# Side-chain changes in a nanobody directed at a bacterial nucleotidyltransferase domain

The starting design was a 116-residue nanobody modelled against a bacterial nucleotidyltransferase domain-containing protein, with its framework and CDR loops lying across the target's helices and strands.

Target sequence: MSVQGGFQIREVVDWGAGERRRRRLEAELERIVAALPQLGVRRAILFGSLARGDVGGQSDLDLIFIVDTGEPFIERCGRFYQALAPAVGMDLLVYTPAELEAMRERPFLRHALRNAKVIYEA

Starting binder: QLQLVESGGGLVQAGGSMRLSCAASGSISRSIMGWHRQAPGKQRELVAAINRRPTPYDDSVKGRFTISRDNTKNTVYLQMNSLKVEDTAVYYCARGDYSPGYKIYWGQGTQVTVSS

Computed backbone of the complex, before any changes:
């Protein structure tokens, strides 16, 4: 890094923050995946910054679960969130297979699934 | 108690469009939001959901229904296009807060009736 002129612009930069966050997210993901069989999850899909490989220091864990259920969407998301009790910020969306198929081309899911990774399949 | 108030429902001809709004009495910036509907004799089904964070997305209207949020107004919207008679239902706004005491909030519902 070089500095030119008589004025130095400097902010505190933690060059390792993204890497430490990535490791925290990966550790939490490993714990979550180990719990999925007992929770009846058929498939888990990772999306967002961890899936893209561009984790920042404030990145969350972004997951989609596929389950067979009759519960309303908002209630099943809460049930799985509470059961997993994540230690990091987590966004969790829980769809049935039919809902995923119906909604995969809508703007949110099309965007989320573009670089997504299947991380668990029953 | 936190409240969700739906508005914008009513009668519309098939092929028409309608925008539903859901105003929350408190901040929704950390909430997952969703629209569900329930037609007579059917279970409440998911129509659209949006994550707790704003996501970049194309504003083009692909598919018939689009959910969006305005965190500065604590409001969630459902844009419904190319409406069909089978879209007739009561539409419910729902909110889920990700926290150790995960809380779920439902609105009272707004009737959407699509006439042929």
């Amino acid at each position: 890094m070089s500095v030119q002129g008589g004025f130095q612009i400097r902010e505190v930069v933690d060059w390792g923050a993204g890497e430490r966050r990535r490791r925290r997210l990966e550790a939490e993901l490993e714990r979550i995946v180990a719990a999925l069989p007992q929770l009846g999850v058929r498939r888990a899909i990772l999306f967002g910054s961890l899936a893209r490989g561009d984790v920042g220091g404030q990145s969350d864990l972004d997951l989609i679960f596929i389950v067979d259920t009759g519960e309303p969407f908002i209630e099943r998301c809460g049930r799985f969130y509470q059961a997993l009790a994540p230690a990091v910020g987590m966004d969790l969306l829980v769809y049935t297979p039919a809902e995923l198929e119906a909604m995969r081309e809508r703007p949110f899911l099309r965007h989320a699934l573009r670089n997504a990774k299947v991380i668990y399949e029953a | 108690q936190l409240q969700l108030v739906e508005s914008g429902g009513g009668l519309v001809q098939a092929g028409g469009s309608m925008r539903l709004s859901c105003a929350a009495s408190g901040s929704i910036s950390r909430s997952i939001m969703g629209w569900h509907r329930q037609a007579p004799g059917k279970q409440r089904e998911l129509v659209a959901a949006i994550n707790r964070r704003p996501t970049p997305y194309d504003d083009s209207v692909k598919g018939r229904f689009t959910i969006s949020r305005d965190n500065t107004k604590n409001t969630v919207y459902l844009q419904m296009n190319s409406l069909k008679v089978e879209d007739t239902a009561v539409y419910y706004c729902a909110r889920g807060d990700y926290s150790p005491g995960y809380k779920i909030y439902w609105g009272q519902g707004t009737q959407v009736t699509v006439s042929s």

Residues are numbered sequentially along each chain, not by an antibody scheme. Binder Ile32, His36, Leu46 and Ile104 gathered around the target's hydrophobic Phe73 and Ile74. In CDR2, Arg52 and Arg53 faced an acidic patch of target Asp60, Asp62 and Asp91, while Tyr98 in CDR3 rested on target Tyr81. All structures and outcomes were computed predictions, with nothing measured in a laboratory.

Each trial modified the parent, meaning the best design up to that point.

## 1. R52Q+R53Q+S99G

Binder Arg52 and Arg53 formed salt bridges with the acidic patch, and Ser99 grazed target Tyr81. With these substitutions, the binder was predicted to end up binding far worse. No reliable pose emerged, plausibly because neutral glutamines could not replace the charge pairing.

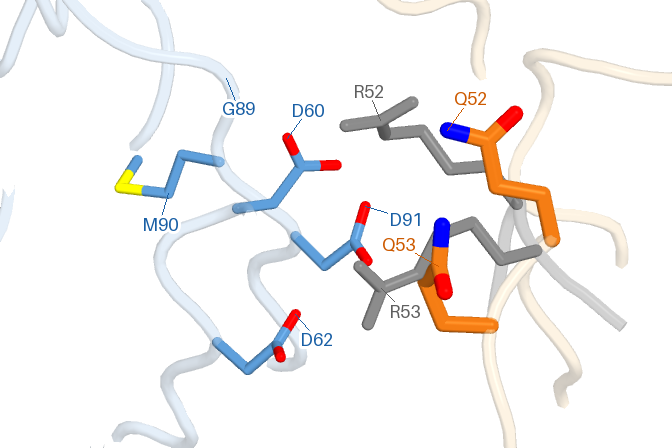
R52Q and R53Q laid onto the parent's pose near target Asp60, Asp62 and Asp91, with old side chains gray, new ones orange and target residues blue. Each close-up shows one of several predicted models, with close polar atoms joined by dashes; the text counts only contacts that most of the models share.

## 2. G101T+Y102F

Binder Gly101 brushed target Gln82, while Tyr102 lay against target Gly78 and Gln82 and hydrogen-bonded to the Ile74 backbone. The modelled complex was likely tighter than the parent's, and this variant became the parent. Phe102 packed against target Ile74, Cys77, Gly78 and Tyr81, with a backbone hydrogen bond to Gln82, and Thr101 stayed peripheral. Losing the hydroxyl may have let the ring settle along the helix, although neither substitution was tested alone.

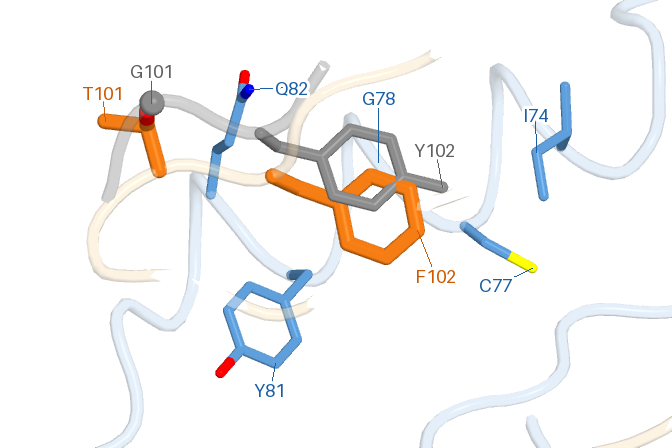
G101T and Y102F beside target Ile74, Cys77, Gly78, Tyr81 and Gln82.

## 3. N51S+R53L+P54G

Binder Asn51 contacted target Asp91 and Phe108, Arg53 paired with the acidic patch, and Pro54 had no steady partner. In predicted binding, the substitutions made the binder inferior to the parent. In a shifted pose, Leu53 reached a hydrophobic patch of target Phe47, Ile64, Leu93 and Leu109, and Ser51 hydrogen-bonded to target Tyr95. These gains apparently did not repay the loss of the Arg53 salt bridges and of binder His36's hold on target Phe73.

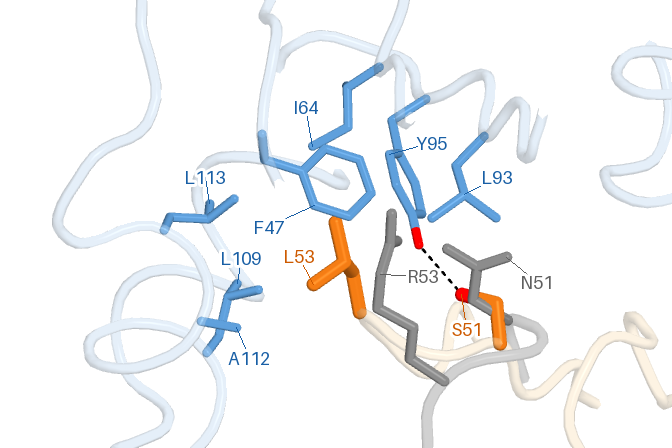
N51S and R53L near target Phe47, Ile64, Leu93 and Tyr95, with the parent laid onto the new pose.

## 4. R53N+T101I+F102L

Binder Arg53 bridged to the acidic patch, Thr101 skimmed target Gln82, and Phe102 covered the target helix around Gly78. This binder ended up with far worse predicted binding and could not be placed reliably. Removing a charge and an aromatic ring together may have weakened separate anchors.

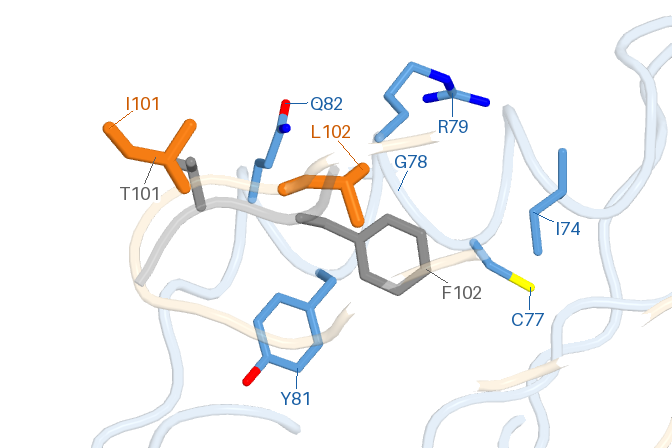
T101I and F102L laid onto the parent's pose near target Ile74, Gly78 and Gln82.

## 5. N51S+R53L+F102Y

Binder Asn51 and Arg53 both engaged target Asp91, and Phe102 lay along the helix. The resulting complex was predicted to be looser than the parent's. Leu53 met target Phe47, Leu93 and Ala112, and Tyr102 regained its hydrogen bond to target Ile74. As in trial 3, the pose moved and binder His36 left target Phe73, suggesting that the shared N51S+R53L pair was costly in this parent.

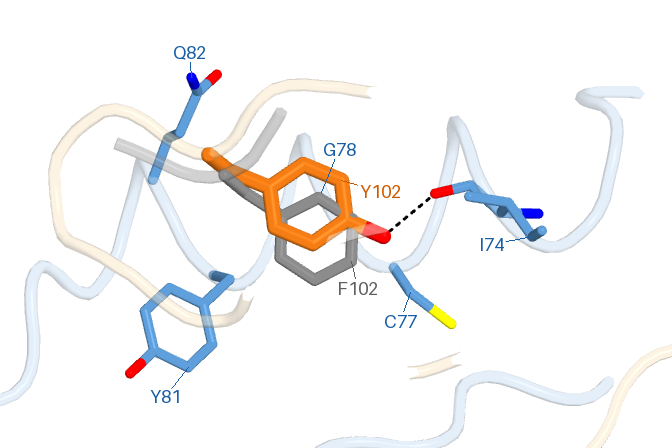
F102Y beside target Ile74, Gly78 and Gln82.

## 6. R52L+G96N+S99R

Binder Arg52 paired with target Asp60 and Asp91, while Gly96 and Ser99 lightly touched target Ile74 and Tyr81, respectively. For binding the target, the substitutions were expected to make the binder far inferior to the parent. No dependable pose was found. Loss of the charge at position 52 was a plausible cause, though the CDR3 changes could also have contributed.

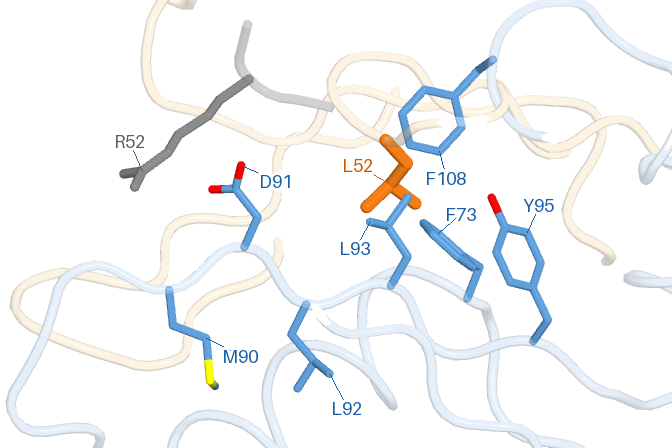
R52L laid onto the parent's pose near target Asp91 and Leu93.

## 7. P54G+T55P

Neither binder Pro54 nor Thr55 touched the target consistently. With this pair replaced, the binder was predicted to bind better, and it became the parent. The new residues only grazed target Phe108, but the pose shifted: binder Pro56 now packed against target Leu93 and Phe108 and made a backbone hydrogen bond to Tyr95. Moving the proline probably reshaped CDR2 and brought this neighbour into play.

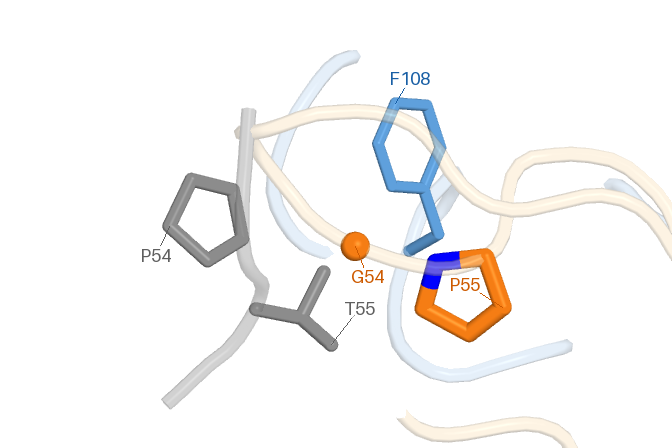
P54G and T55P near target Phe108, with the parent laid onto the new pose.

## 8. S99M+T101Q

Binder Ser99 and Thr101 sat at the rim, in faint contact with target Gln82. The modelled complex was likely about as tight as the parent's, and the parent was kept. Met99 leaned on target Tyr81 and Gln101 found no steady partner. Binder Tyr98 lost its hydrogen bond to target Leu92, so gains and losses may have cancelled.

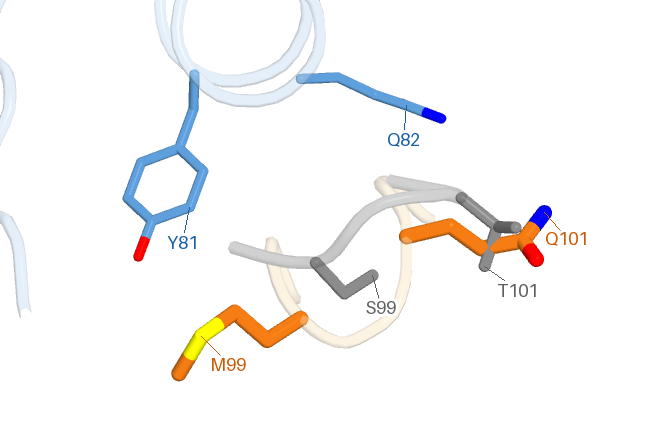
S99M and T101Q beside target Tyr81 and Gln82.

## 9. P55I+P56W+S99F

Binder Pro56 engaged target Leu93, Tyr95 and Phe108, whereas Pro55 and Ser99 made only glancing contacts. In computed binding, the substitutions left the binder far inferior to the parent. Trp56 reached target Phe73, Tyr95 and Glu99, the Ile55 backbone bonded to target Tyr95, and Phe99 had no stable contact. Binder Tyr57 lost target Phe73 and Glu99, perhaps displaced by the bulky tryptophan.

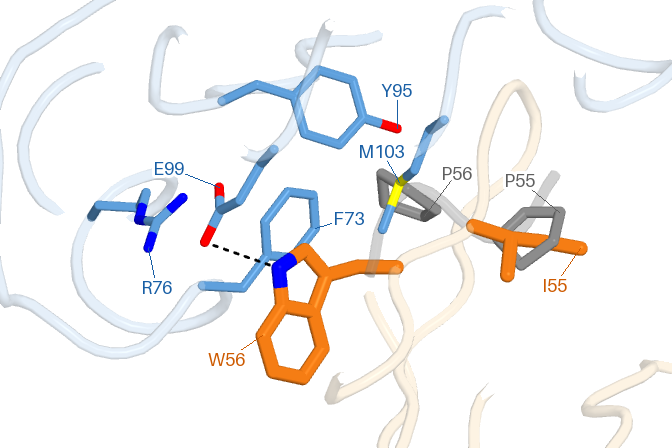
P55I and P56W near target Phe73, Tyr95 and Glu99, with the parent laid onto the new pose.

## 10. P55T+P56L+F102Y

Binder Pro55 and Pro56 lay by target Phe108, and Phe102 rested on target Ile74, Gly78 and Gln82. The binder ended up binding far worse in the prediction, with no trustworthy pose. Replacing both prolines may have loosened CDR2, but that effect could not be separated from the return of Tyr102.

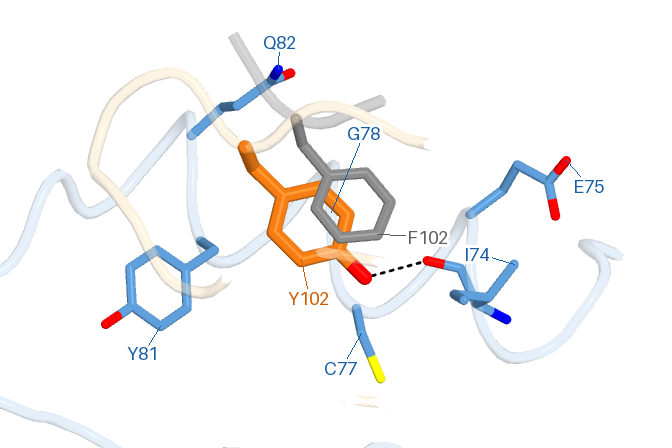
F102Y beside target Ile74, Gly78, Tyr81 and Gln82.

## 11. P56Y+T101H+F102T

Binder Pro56 sat on target Leu93 and Phe108, Thr101 brushed target Gln82, and Phe102 covered the helix. The complex was predicted to be far looser than the parent's, and its geometry was uncertain. A small, polar threonine probably could not stand in for the phenyl ring, although the other substitutions may have shared the blame.

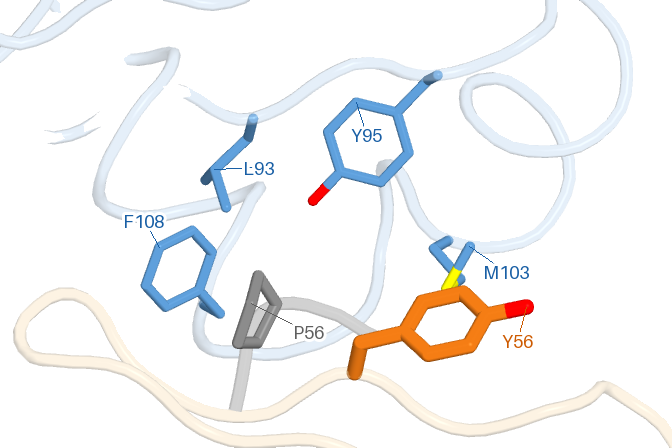
P56Y laid onto the parent's pose near target Leu93, Tyr95 and Phe108.

## 12. I32K+P55W+Y57V

Binder Ile32 lightly touched target Phe73, Ile74 and Leu93, Pro55 grazed target Phe108, and Tyr57 packed against target Phe73, Glu99 and Met103. In expected binding, this set made the binder far inferior to the parent. No reliable pose was obtained. A lysine charge beside hydrophobic residues and the loss of a loop-shaping proline were both possible causes.

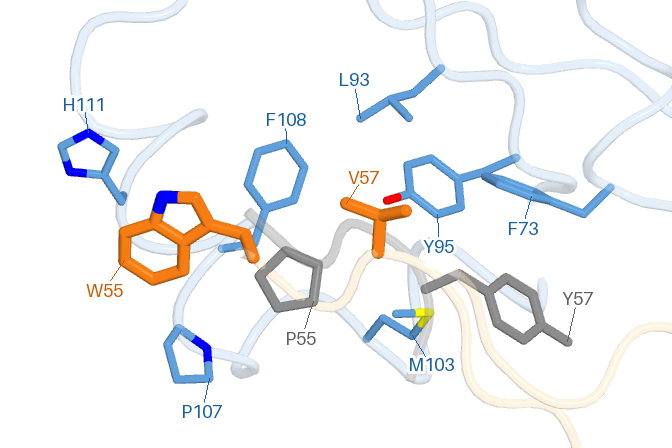
P55W and Y57V near target Phe73, Met103 and Phe108.

## 13. R53Y+Y57P+S99A

Binder Arg53 bridged to target Asp62 and Asp91, Tyr57 lay on target Phe73, Glu99 and Met103, and Ser99 skimmed the rim. With these changes, the binder was predicted to bind worse. The pose moved, placing Tyr53 on the hydrophobic patch and Pro57 against target Glu99 and Met103. Binder Arg52 lost target Asp60, and Pro56 lost target Leu93 and Tyr95, which may have outweighed the new packing.

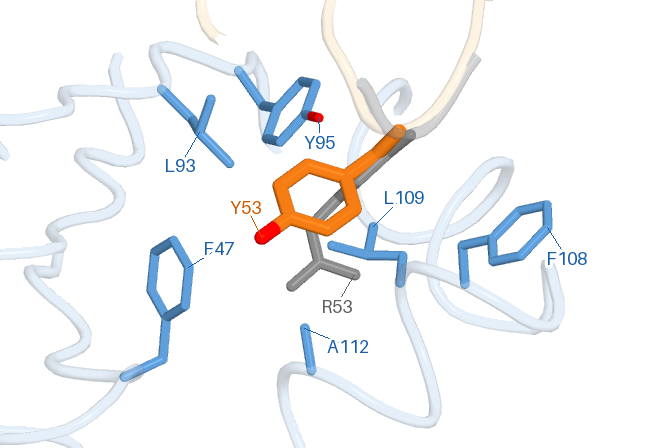
R53Y near target Phe47, Leu93 and Leu109, with the parent laid onto the new pose.

## 14. R52K+R53L+P56L

Binder Arg52 and Arg53 shared the acidic patch, and Pro56 contacted target Leu93, Tyr95 and Phe108. The modelled complex was likely tighter than the parent's, and the variant became the parent.

In a shifted pose, Lys52 paired with target Asp62 and Asp91, Leu53 packed against target Phe47, Ile64, Leu93 and Leu109, and Leu56 replaced binder Tyr57 on target Phe73 and Glu99. The loop apparently now satisfied the acidic and hydrophobic patches together. R53L and P56L had each appeared in poorer variants, so their value probably depended on the surrounding residues.

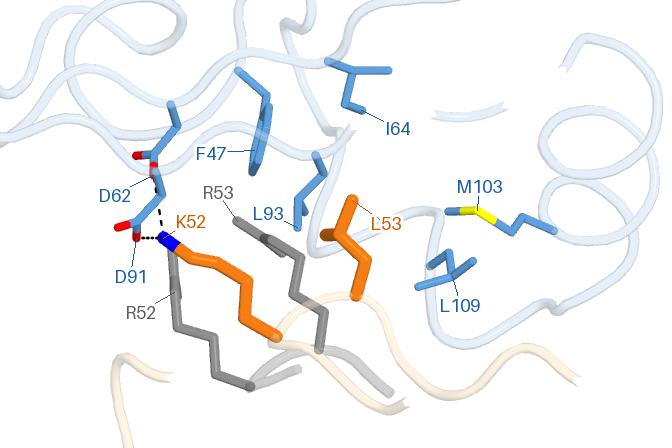
R52K and R53L near target Phe47, Asp62, Asp91 and Leu93, with the parent laid onto the new pose.

## 15. L56P+G96A+I104L

Binder Leu56 lay on target Phe73 and Glu99, Gly96 grazed target Ile74, and Ile104 covered target Ile74 and Glu75. In predicted binding, the substitutions made the binder far inferior to the parent. Pro56 recovered its earlier contacts and Ala96 stayed marginal, but Leu104 kept only target Glu75. The pose also shifted, drawing binder Ile32 and Asn51 off target Leu93, so lost hydrophobic packing was a likely contributor.

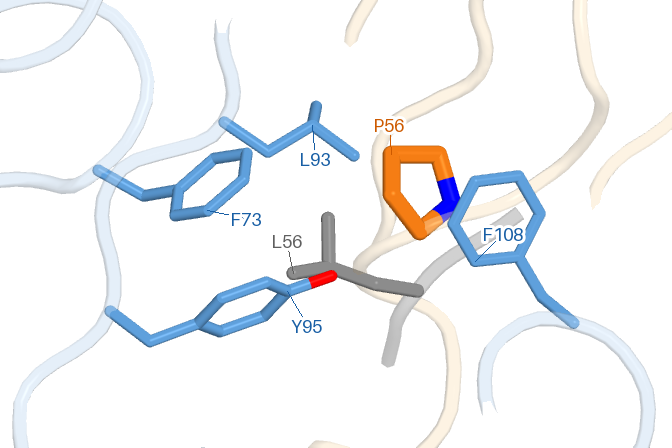
L56P near target Phe73, Leu93 and Tyr95, with the parent laid onto the new pose.

## 16. L53W+P100D

Binder Leu53 occupied the hydrophobic patch, and Pro100 brushed target Tyr81. This binder ended up with far worse computed binding. Trp53 kept target Phe47 and Leu93 but traded Ile64 and Leu109 for Asp62, Phe108 and Ala112, while Asp100 remained peripheral. Binder Asn51 lost target Leu93 and Tyr95. The indole may have been too large, although removing the CDR3 proline could also have mattered.

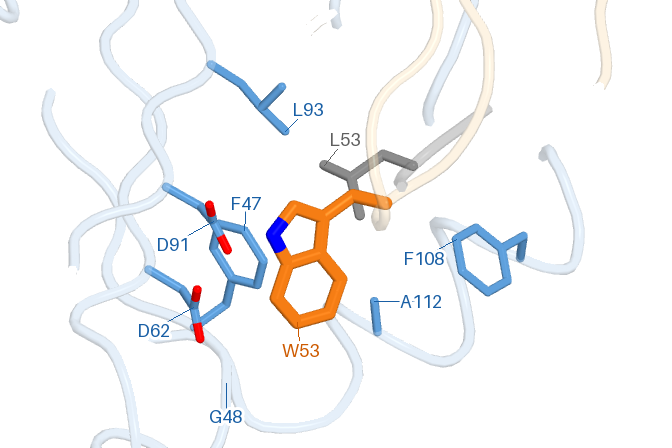
L53W beside target Phe47, Asp62, Leu93 and Phe108.

## 17. N51Y+A94F

Binder Asn51 rested on target Leu93 and hydrogen-bonded to Tyr95, while binder Ala94 scarcely reached target Ile74. The complex was expected to be far looser than the parent's. Tyr51 bonded to target Asp91 instead, and Phe94 packed against target Ile74. Binder Ile32 lost target Phe73 and Cys77, suggesting that the added bulk disturbed the existing fit.

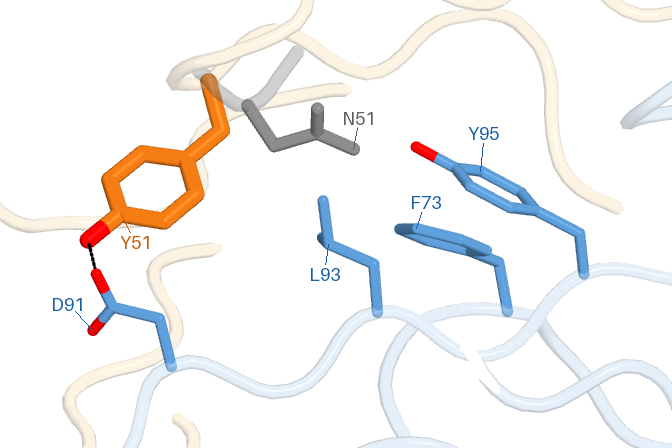
N51Y beside target Asp91, Leu93 and Tyr95.

## 18. I32W+N51L

Binder Ile32 nestled among target Phe73, Ile74, Cys77 and Leu93, and Asn51 bonded to target Tyr95. For binding the target, the pair was predicted to make the binder far inferior to the parent, and no dependable pose emerged. Tryptophan may have overfilled the site, and leucine could not supply the side-chain hydrogen bond.

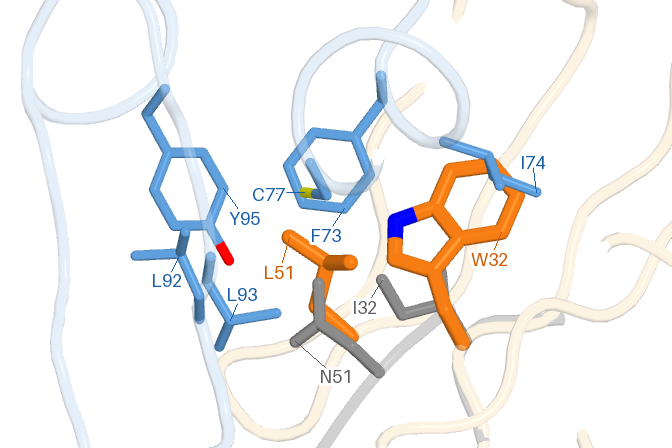
I32W and N51L laid onto the parent's pose near target Phe73, Ile74, Leu93 and Tyr95.

## The resulting design

The best design came from trial 14 and was predicted to bind far better than the start, with a confidently modelled interface. It carried R52K+R53L+P54G+T55P+P56L+G101T+Y102F.

Final binder: QLQLVESGGGLVQAGGSMRLSCAASGSISRSIMGWHRQAPGKQRELVAAINKLGPLYDDSVKGRFTISRDNTKNTVYLQMNSLKVEDTAVYYCARGDYSPTFKIYWGQGTQVTVSS

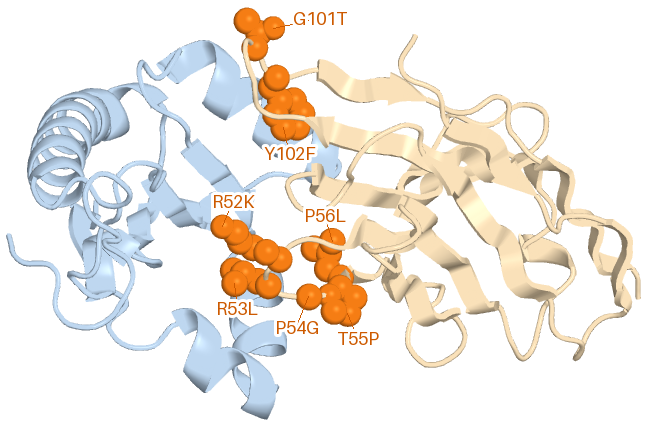
The whole final complex, with the target pale blue, the binder pale orange and side chains that differ from the start as orange spheres.

## What the target wants from a binder

The predictions favored medium-sized aliphatic side chains on the target's hydrophobic surface: binder Ile32 on target Phe73, Ile74, Cys77 and Leu93, Leu53 on the patch around target Phe47, Leu56 on target Phe73, and Ile104 on target Ile74. Aromatic rings suited the helix around target Tyr81, where binder Tyr98 and Phe102 sat.

They also favored positive charge opposite target Asp60, Asp62 and Asp91, supplied by binder Arg30 and Lys52, and a compact polar Asn51 bonding to target Tyr95. Binder Gly54 and Pro55 appeared to set the shape of CDR2.

The changes to avoid, by these predictions, were neutralizing binder position 52, placing charge at 32, putting bulky aromatics at 32, 51, 53 or 56, and removing the ring at 102. Because every trial combined substitutions, these preferences remain inferences that may depend on neighbouring residues.